The target is a response regulator from Methanoregula, possibly just one domain of it; proteins of this family typically relay signals through phosphorylation of an aspartate. The site is made largely of loops and mixes an exposed hydrophobic patch with acidic and polar side chains.

Target sequence: MAKVLIIEDSSFQRKILSEILTESGFEVILTENGREGIERTEQLKPDLIITDLLMPDVNGFQVLEALRAKKLNVPVIIVTSDIQKTTALRCRDLGAHAVLNKPVNKDQVLSAVRDAIRVQ

The binder is a nanobody, numbered sequentially along its chain rather than by an antibody scheme.

Starting sequence: QVQLVESGGGLVQAGGSLRLSCAASGIIFKKYSAAWYRQDPGKQRALVARIYQGGIAEYDDSVKGRFTISRDNAKNTVHLQMNSLKPEDTAVYYCNAIIVSEAESYWGQGTQVTVSS

The predicted pose of the binder on its target:
């Protein structure tokens, strides 16, 4: 059973993503901030991370940078309300597998997740 | 020098209302995503409501339909209208401003909200 770690400070968004993923047979690890997300990634070695960009203190860019610095080869899907083209390019330069714009639906999430895990 | 200053907290009976305000200096608030977080003793700050740069709002499930976040660009302020208050809404409330492209995140000092039964 593949493990997906979610980094999202919105409880509403965490519930939506968790329901989508658990319904489709994924194990879900929920975290509420970037620091917790990095720590749990090191501890639990998930198969995939889904993270928001817009978080206080440790944002999604900093999550990507920390994973690279720690040489953690976990694919990362960004889910963000920031639709700027430069944001998506920066995420991909930092190694993000995909960037999805909020609001997301079940098909978008599952397609991106299955693609990210298959490419591994 | 960036400052976020919260006001409007206080003591209120259950069922009552409060309006929190967050005044910003040193930044133009409309360029930021703004949020209200709450903190209970011994716990991490938890998101209550967020308003994105484009004006879309997001709420914790426990406050949906009771709380409204809004922005007043003319006054450089963000507000949280808190209606139908419950004792479990008692917490310190913090204003937060984020602009991810600049890696900037700012916090206010907090305002106490106390809801008596």
């Amino acid at each position: 059973m593949a493990k997906v770690l979610i980094i999202e400070d919105s409880s509403f968004q965490r519930k939506i993503l968790s329901e989508i993923l658990t319904e489709s047979g994924f194990e879900v690890i929920l975290t509420e901030n970037g620091r917790e997300g990095i720590e749990r990634t090191e501890q639990l070695k998930p198969d995939l991370i889904i993270t928001d960009l817009l978080m206080p203190d440790v944002n999604g860019f900093q999550v990507l940078e920390a994973l690279r610095a720690k040489k953690l080869n976990v694919p990362v899907i960004i889910v963000t309300s920031d639709i700027q083209k430069t944001t998506a390019l920066r995420c991909r330069d930092l190694g993000a597998h995909a960037v999805l714009n909020k609001p997301v639906n079940k098909d978008q999430v599952l397609s991106a997740v299955r693609d990210a895990i298959r490419v591994q | 020098q960036v400052q976020l200053v919260e006001s409007g907290g206080g003591l209120v009976q259950a069922g009552g209302s409060l309006r929190l305000s967050c005044a910003a200096s040193g930044i133009i608030f409309k360029k930021y995503s703004a949020a209200w977080y709450r903190q209970d003793p011994g716990k991490q700050r938890a998101l209550v409501a967020r308003i994105y740069q484009g004006g879309i709002a997001e709420y914790d499930d426990s406050v949906k339909g009771r709380f409204t976040i809004s922005r007043d660009n003319a006054k450089n302020t963000v507000h949280l209208q808190m209606n139908s208050l419950k004792p479990e809404d008692t917490a310190v409330y913090y204003c937060n401003a984020i602009i991810v492209s600049e890696a900037e995140s700012y916090w206010g000092q907090g305002t106490q909200v106390t809801v008596s039964s």

At the outset, the binder's I98 in CDR3 lies against the target's hydrophobic L54, M55 and P56, while its R50 in CDR2 forms a salt bridge with the target's D9. The framework joins in, with Y37 hydrogen-bonding to target D9 and W107 to target D57. The structures and binding effects here may be plausible, but all are computed and none is measured. Each mutant is compared with its parent, the best design up to that point, and replacements are always in the binder.

## Mutant 1

We make the replacement I56->R in CDR2, and the predicted outcome is a large improvement in binding. The isoleucine has no stable contact with the target, whereas the arginine hydrogen-bonds to target S81. A long, flexible donor presumably suits this polar loop better than a short hydrocarbon, enough to outweigh the contacts that binder S33 and R50 lose with target L54. This mutant becomes the parent.

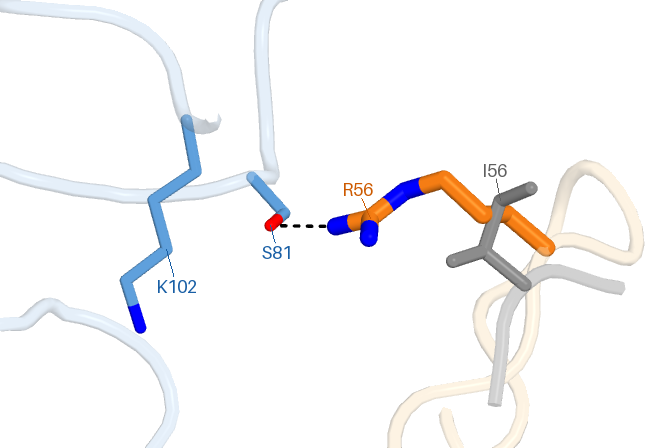
I56->R beside target S81 and K102, with the old side chain gray, the new one orange and target residues blue. These views use one predicted model apiece and draw its polar contacts as dashes; the text follows the consensus of the predictions, so the two can differ.

## Mutant 2

The modelled effect of S33->V + I98->V + S101->Q + A103->G is better binding than the parent's. In CDR1, valine rests against target L54, which the serine only grazes, a sensible pairing of hydrophobic groups. In CDR3, the smaller V98 keeps target L54 and P56 but lets go of M55, and Q101 preserves a backbone hydrogen bond to target R90. G103 gains a backbone hydrogen bond to target N59, and binder W107 settles against target D57. The credit cannot be divided, and all four replacements are carried forward.

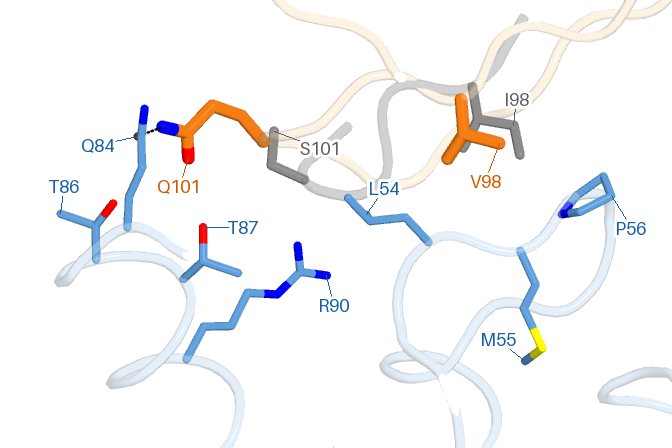
I98->V and S101->Q with target L54, M55, P56 and R90.

## Mutant 3

As a result of R50->G + G54->D + R56->K + Y59->M, all in CDR2, much of the predicted affinity is lost. The mutant cannot be placed reliably on the target, so we can reason only from the parent. Glycine cannot make the salt bridge to target D9, lysine may not reproduce the hydrogen bond to target S81, and the new aspartate would sit near target D82. Any of these could contribute.

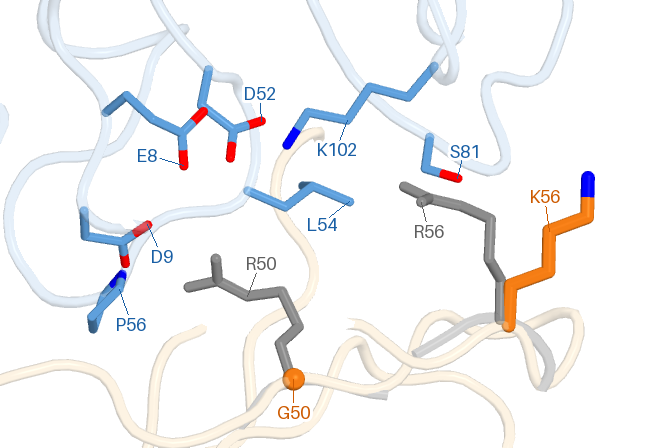
R50->G and R56->K overlaid on the parent's pose, with target D9, D52 and S81.

## Mutant 4

A34->V in CDR1 is expected to leave the binder holding the target less tightly. Neither side chain makes a stable target contact, yet binder Y52 loses touch with target D82, and binder E58 moves away from the like-charged target E8. The effect looks indirect, perhaps because the extra bulk nudges neighboring binder residues. The parent stays.

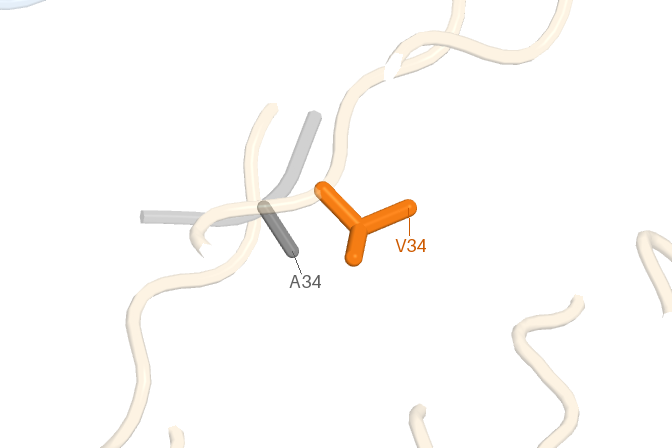
A34->V, with no target residue near enough to draw.

## Mutant 5

Next comes E104->G in CDR3, and the computed outcome is a decline in binding. The glutamate only brushes target N59, and the glycine has no lasting contact. Elsewhere, binder Q101 loses its backbone hydrogen bond to target R90, and Y52 and E58 again draw away from target D82 and E8. A glycine right after binder G103 may make the loop too flexible.

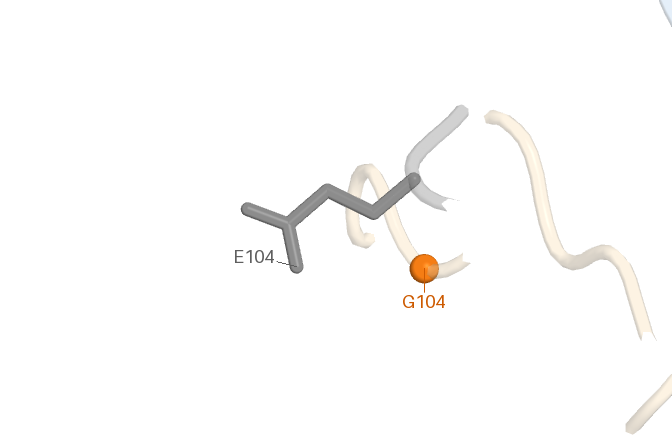
E104->G, with no target residue within drawing distance.

## Mutant 6

The predicted effect of R56->Y + I99->L + V100->L + S105->G is a severe reduction in binding, and no trustworthy complex emerges. In the parent, R56 bonds to target S81, V100 leans on target L54, and I99 just skims it. Binder S105 sits against target P56 and hydrogen-bonds to the backbone of target D57. Glycine lacks that hydroxyl and tyrosine is a poor mimic of arginine, so polar contacts in both loops are plausibly at stake.

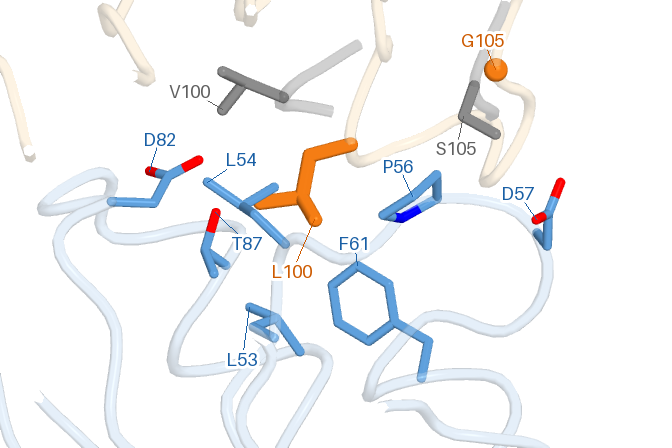
V100->L and S105->G with target L54, P56, D57 and D82.

## Mutant 7

With R50->A + E58->D, modelled affinity falls steeply, and the binder's position becomes uncertain. Alanine gives up the salt bridge to target D9. In the parent, E58 lies near the acidic target E8 but also pairs with target K102, which a shorter aspartate might not reach. Either loss could explain the result.

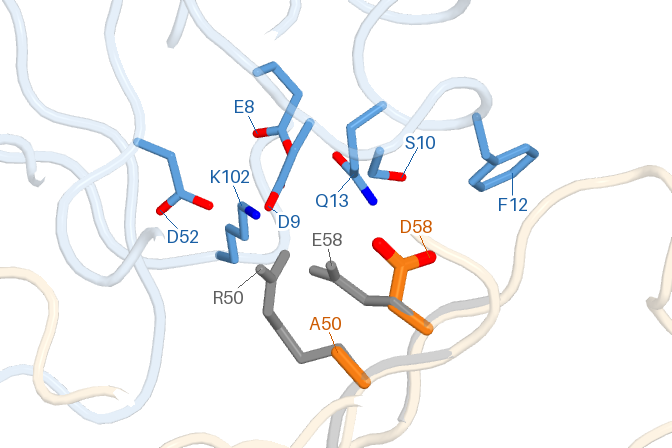
E58->D and R50->A superimposed on the parent's pose, with target E8, D9 and K102.

## Mutant 8

Y52->W + G54->A + E102->L + G103->R is predicted to leave the binder far less tightly bound. Tryptophan keeps target S81 but exchanges target D82 for L54, while the new alanine and leucine lose their predecessors' faint contacts. Binder R103 finds a salt bridge with target E65, but it gives up the backbone bond to target N59 and approaches the positive target R90. A new salt bridge is evidently no guarantee of a better design.

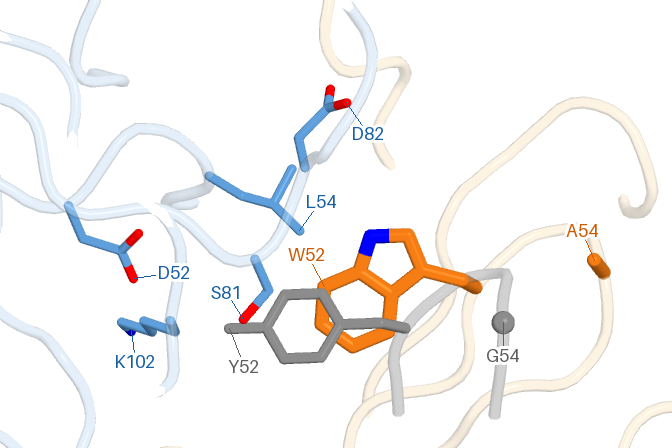
Y52->W and G54->A with target L54, S81 and D82.

## Mutant 9

We change G54->P in CDR2, and predicted binding is essentially unchanged. Proline, like glycine, makes only glancing contact with target D82. The loop appears to tolerate a much stiffer residue here without profiting from it, and the parent keeps its glycine.

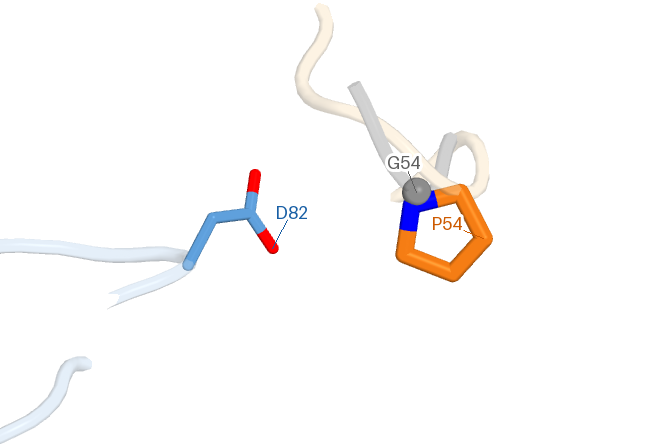
G54->P beside target D82.

## Mutant 10

Judged against the parent, Y52->F + V98->I reduces computed binding. Phenylalanine, like tryptophan before it, keeps target S81 and trades target D82 for L54, while I98 meets the same target L54 and P56 as the valine. The whole binder shifts, bringing its framework Q44 against target E32 and E36. The tyrosine hydroxyl may help hold the ring toward the polar loop, though the accompanying replacement prevents a firm conclusion.

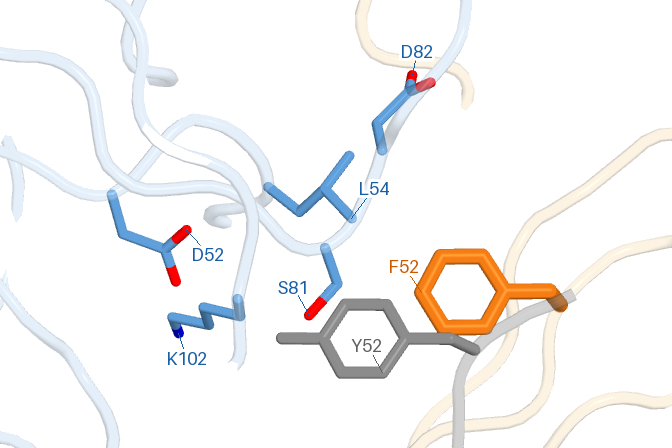
Y52->F with target L54, S81 and D82.

## Mutant 11

R50->L + V100->K costs a great deal of predicted affinity and leaves no dependable binding mode. Leucine has no charge to offer target D9, and lysine brings a charge where valine lies against target L54. Both look like chemical mismatches.

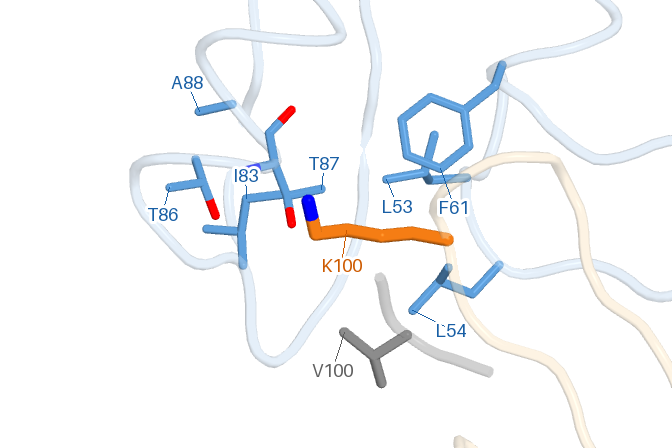
V100->K laid onto the parent's pose, with target L53, L54 and F61.

## Mutant 12

V33->G + R50->L + R56->G + I99->L probably leaves the binder much less tightly bound, according to the prediction, which again finds no convincing placement. The side chains that engage target L54, D9 and S81 from binder positions 33, 50 and 56 all go at once. The conservative change at 99, a marginal contact, seems the least likely culprit.

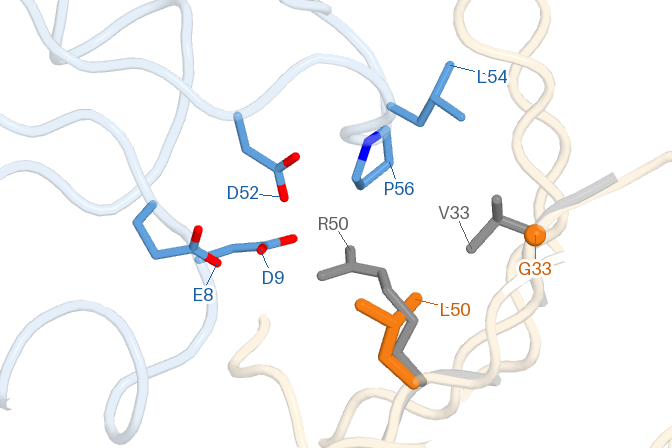
R50->L and V33->G overlaid on the parent's pose, with target D9, L54 and P56.

## Mutant 13

We introduce Q53->T + E102->T, and the predicted outcome is improved binding. In CDR2, Q53 bonds to target D82 only through the backbone; threonine keeps that bond, adds a side-chain hydrogen bond and nestles against the aspartate. A short hydroxyl side chain is a natural partner for a carboxylate.

In CDR3, T102 stays as peripheral as the glutamate. Binder V100 now reaches target D82, and binder E58 leaves target E8 and hydrogen-bonds to target Q13, although Q101 loses its bond to target R90. The contacts point to T53, but neither replacement is tested alone. Both pass into the new parent.

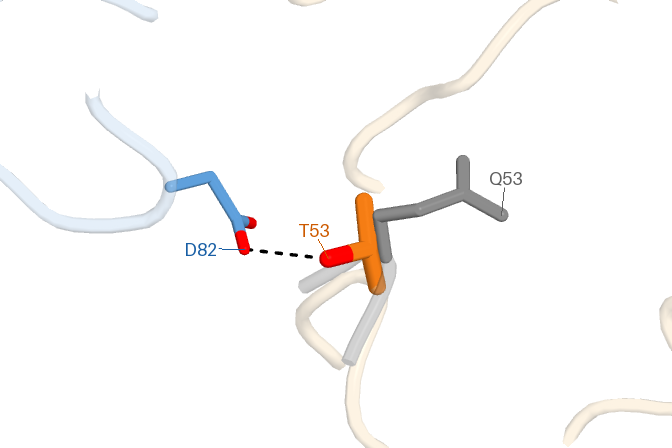
Q53->T beside target D82.

## Mutant 14

The modelled effect of R56->Y + S105->Y is a large reduction in binding, with no reliable geometry for the complex. The arginine that bonds to target S81 is gone again. Binder S105 fits closely against target P56 and the D57 backbone, where a tyrosine ring may simply be too big.

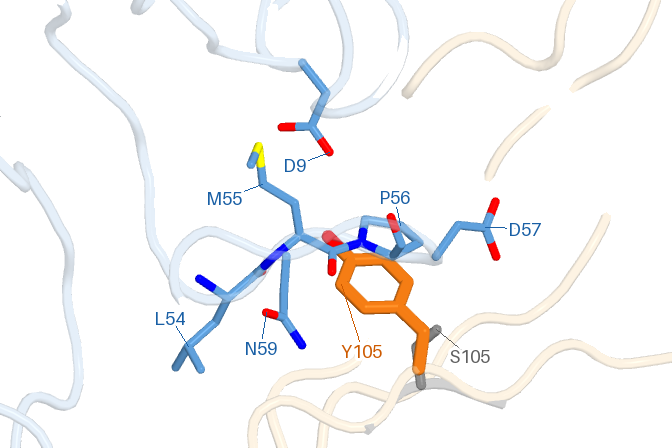
S105->Y superimposed on the parent's pose, with target M55, P56 and D57.

## Mutant 15

As a result of V98->E + V100->T, predicted affinity drops sharply, and the binder has no well-defined position. Both valines cover target L54 in the parent, and V100 also meets target D82 and Q84. Burying a carboxylate and a hydroxyl against a leucine is likely to be costly.

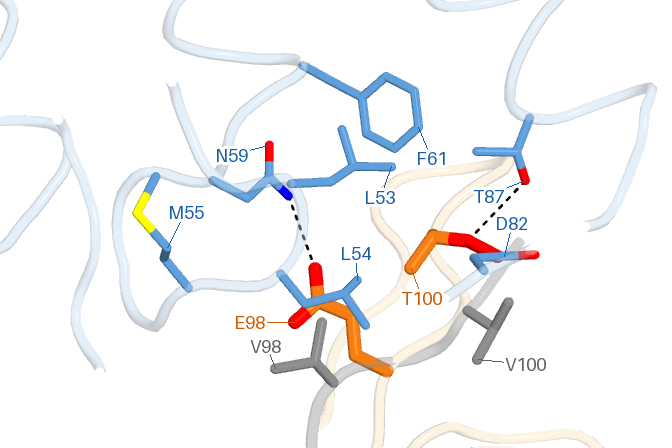
V100->T and V98->E with target L54, M55 and D82.

## Mutant 16

R56->S + I99->S + V100->L + Q101->S is expected to leave the binder holding on far more weakly. S56 no longer reaches target S81, and L100 keeps target D82 and Q84 but loses L54. Binder S99 remains marginal, while S101 restores the backbone bond to target R90. Binder R50 gains a salt bridge with target D52 but nears the positive target K102, and binder E58 returns toward target E8. The losses at S81 and L54 are plausible causes.

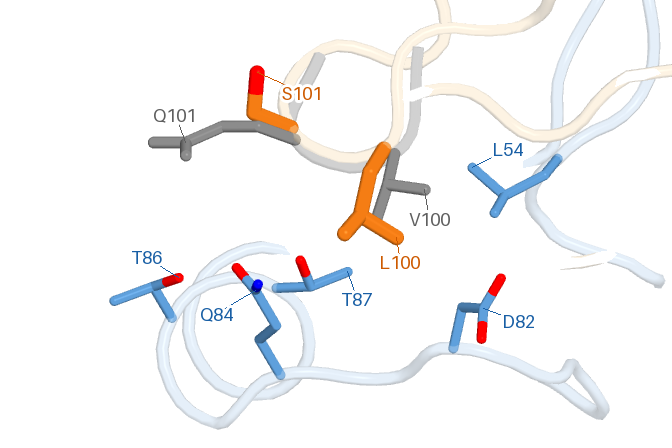
V100->L and Q101->S with target L54, D82 and Q84.

## Mutant 17

We make Y52->F + T53->S + V100->D + G103->D, and the computed outcome is a steep decline, without a credible docked structure. In the parent, the first three positions all touch target D82, and G103 bonds to target N59. An aspartate at 100 would probably repel D82 and suit target L54 poorly, while the CDR2 changes trim two of D82's other partners.

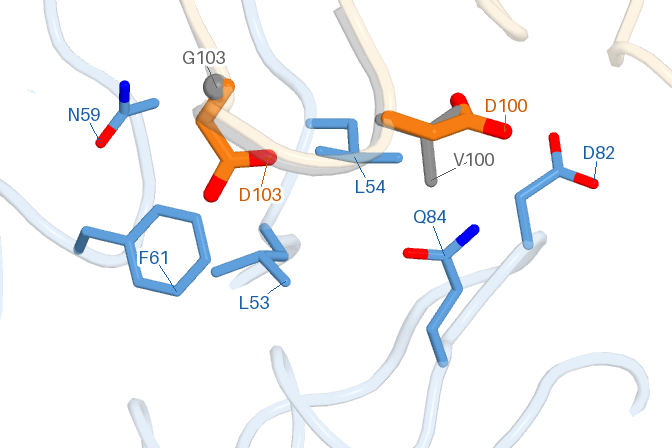
G103->D and V100->D laid onto the parent's pose, with target L54, N59 and D82.

## Mutant 18

The predicted effect of V100->E + G103->S is a large reduction in binding. Here the charge conflict is visible: E100 sits close to target D82 and gives up the valine's contacts, while binder Y52 loses D82 and T53 loses its hydrogen bonds to it. S103 touches target F61 in place of bonding to target N59. Repulsion plausibly pushes the D82 loop and the binder apart, though the serine may contribute.

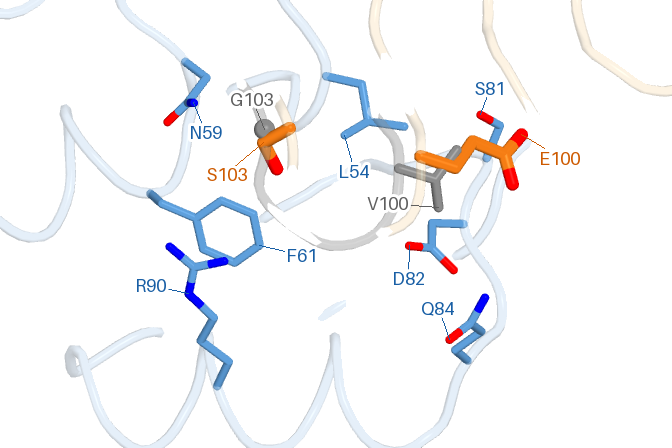
V100->E and G103->S with target L54, N59, F61 and D82.

## What the target wants

The best design overall is mutant 13, carrying S33->V + Q53->T + I56->R + I98->V + S101->Q + E102->T + A103->G. It is predicted to bind far better than the start, with a confidently modelled interface.

Final sequence: QVQLVESGGGLVQAGGSLRLSCAASGIIFKKYVAAWYRQDPGKQRALVARIYTGGRAEYDDSVKGRFTISRDNAKNTVHLQMNSLKPEDTAVYYCNAVIVQTGESYWGQGTQVTVSS

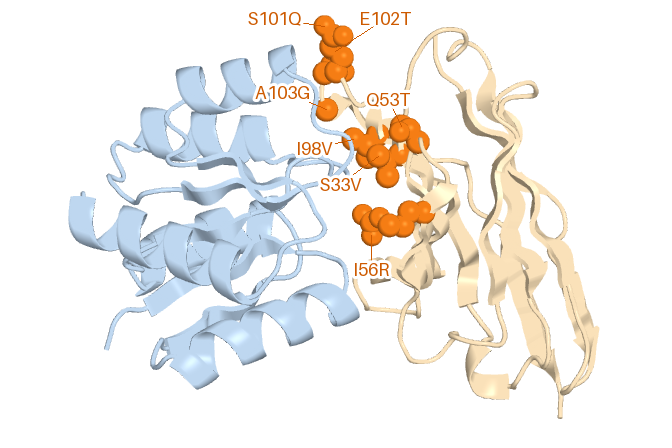
The final complex, with the target pale blue, the binder pale orange and side chains that differ from the start as orange spheres.

The predictions favor a binder that covers the hydrophobic patch and satisfies the polar groups around it. In CDR2, that means arginine at 56 for target S81, the only gain traced to a single replacement, and arginine at 50 for target D9. Every mutant lacking R50 fares far worse, though each has other changes too. Tyrosine at 52 and threonine at 53 suit target D82, which V33 also touches in the final design.

In CDR3, the predictions favor compact hydrophobic side chains at 98 and 100 against target L54, glycine at 103 with its backbone bond to target N59, and a small hydroxyl at 105 for the target D57 backbone. Framework Y37 and W107 complete the cover over target P56.

They argue against charged or polar groups at binder positions 98 and 100, especially acids near target D82, and against giving up either CDR2 arginine. Positions with little or no contact need care as well: proline is tolerated at 54, but valine at 34 and glycine at 104 each weaken predicted binding on their own.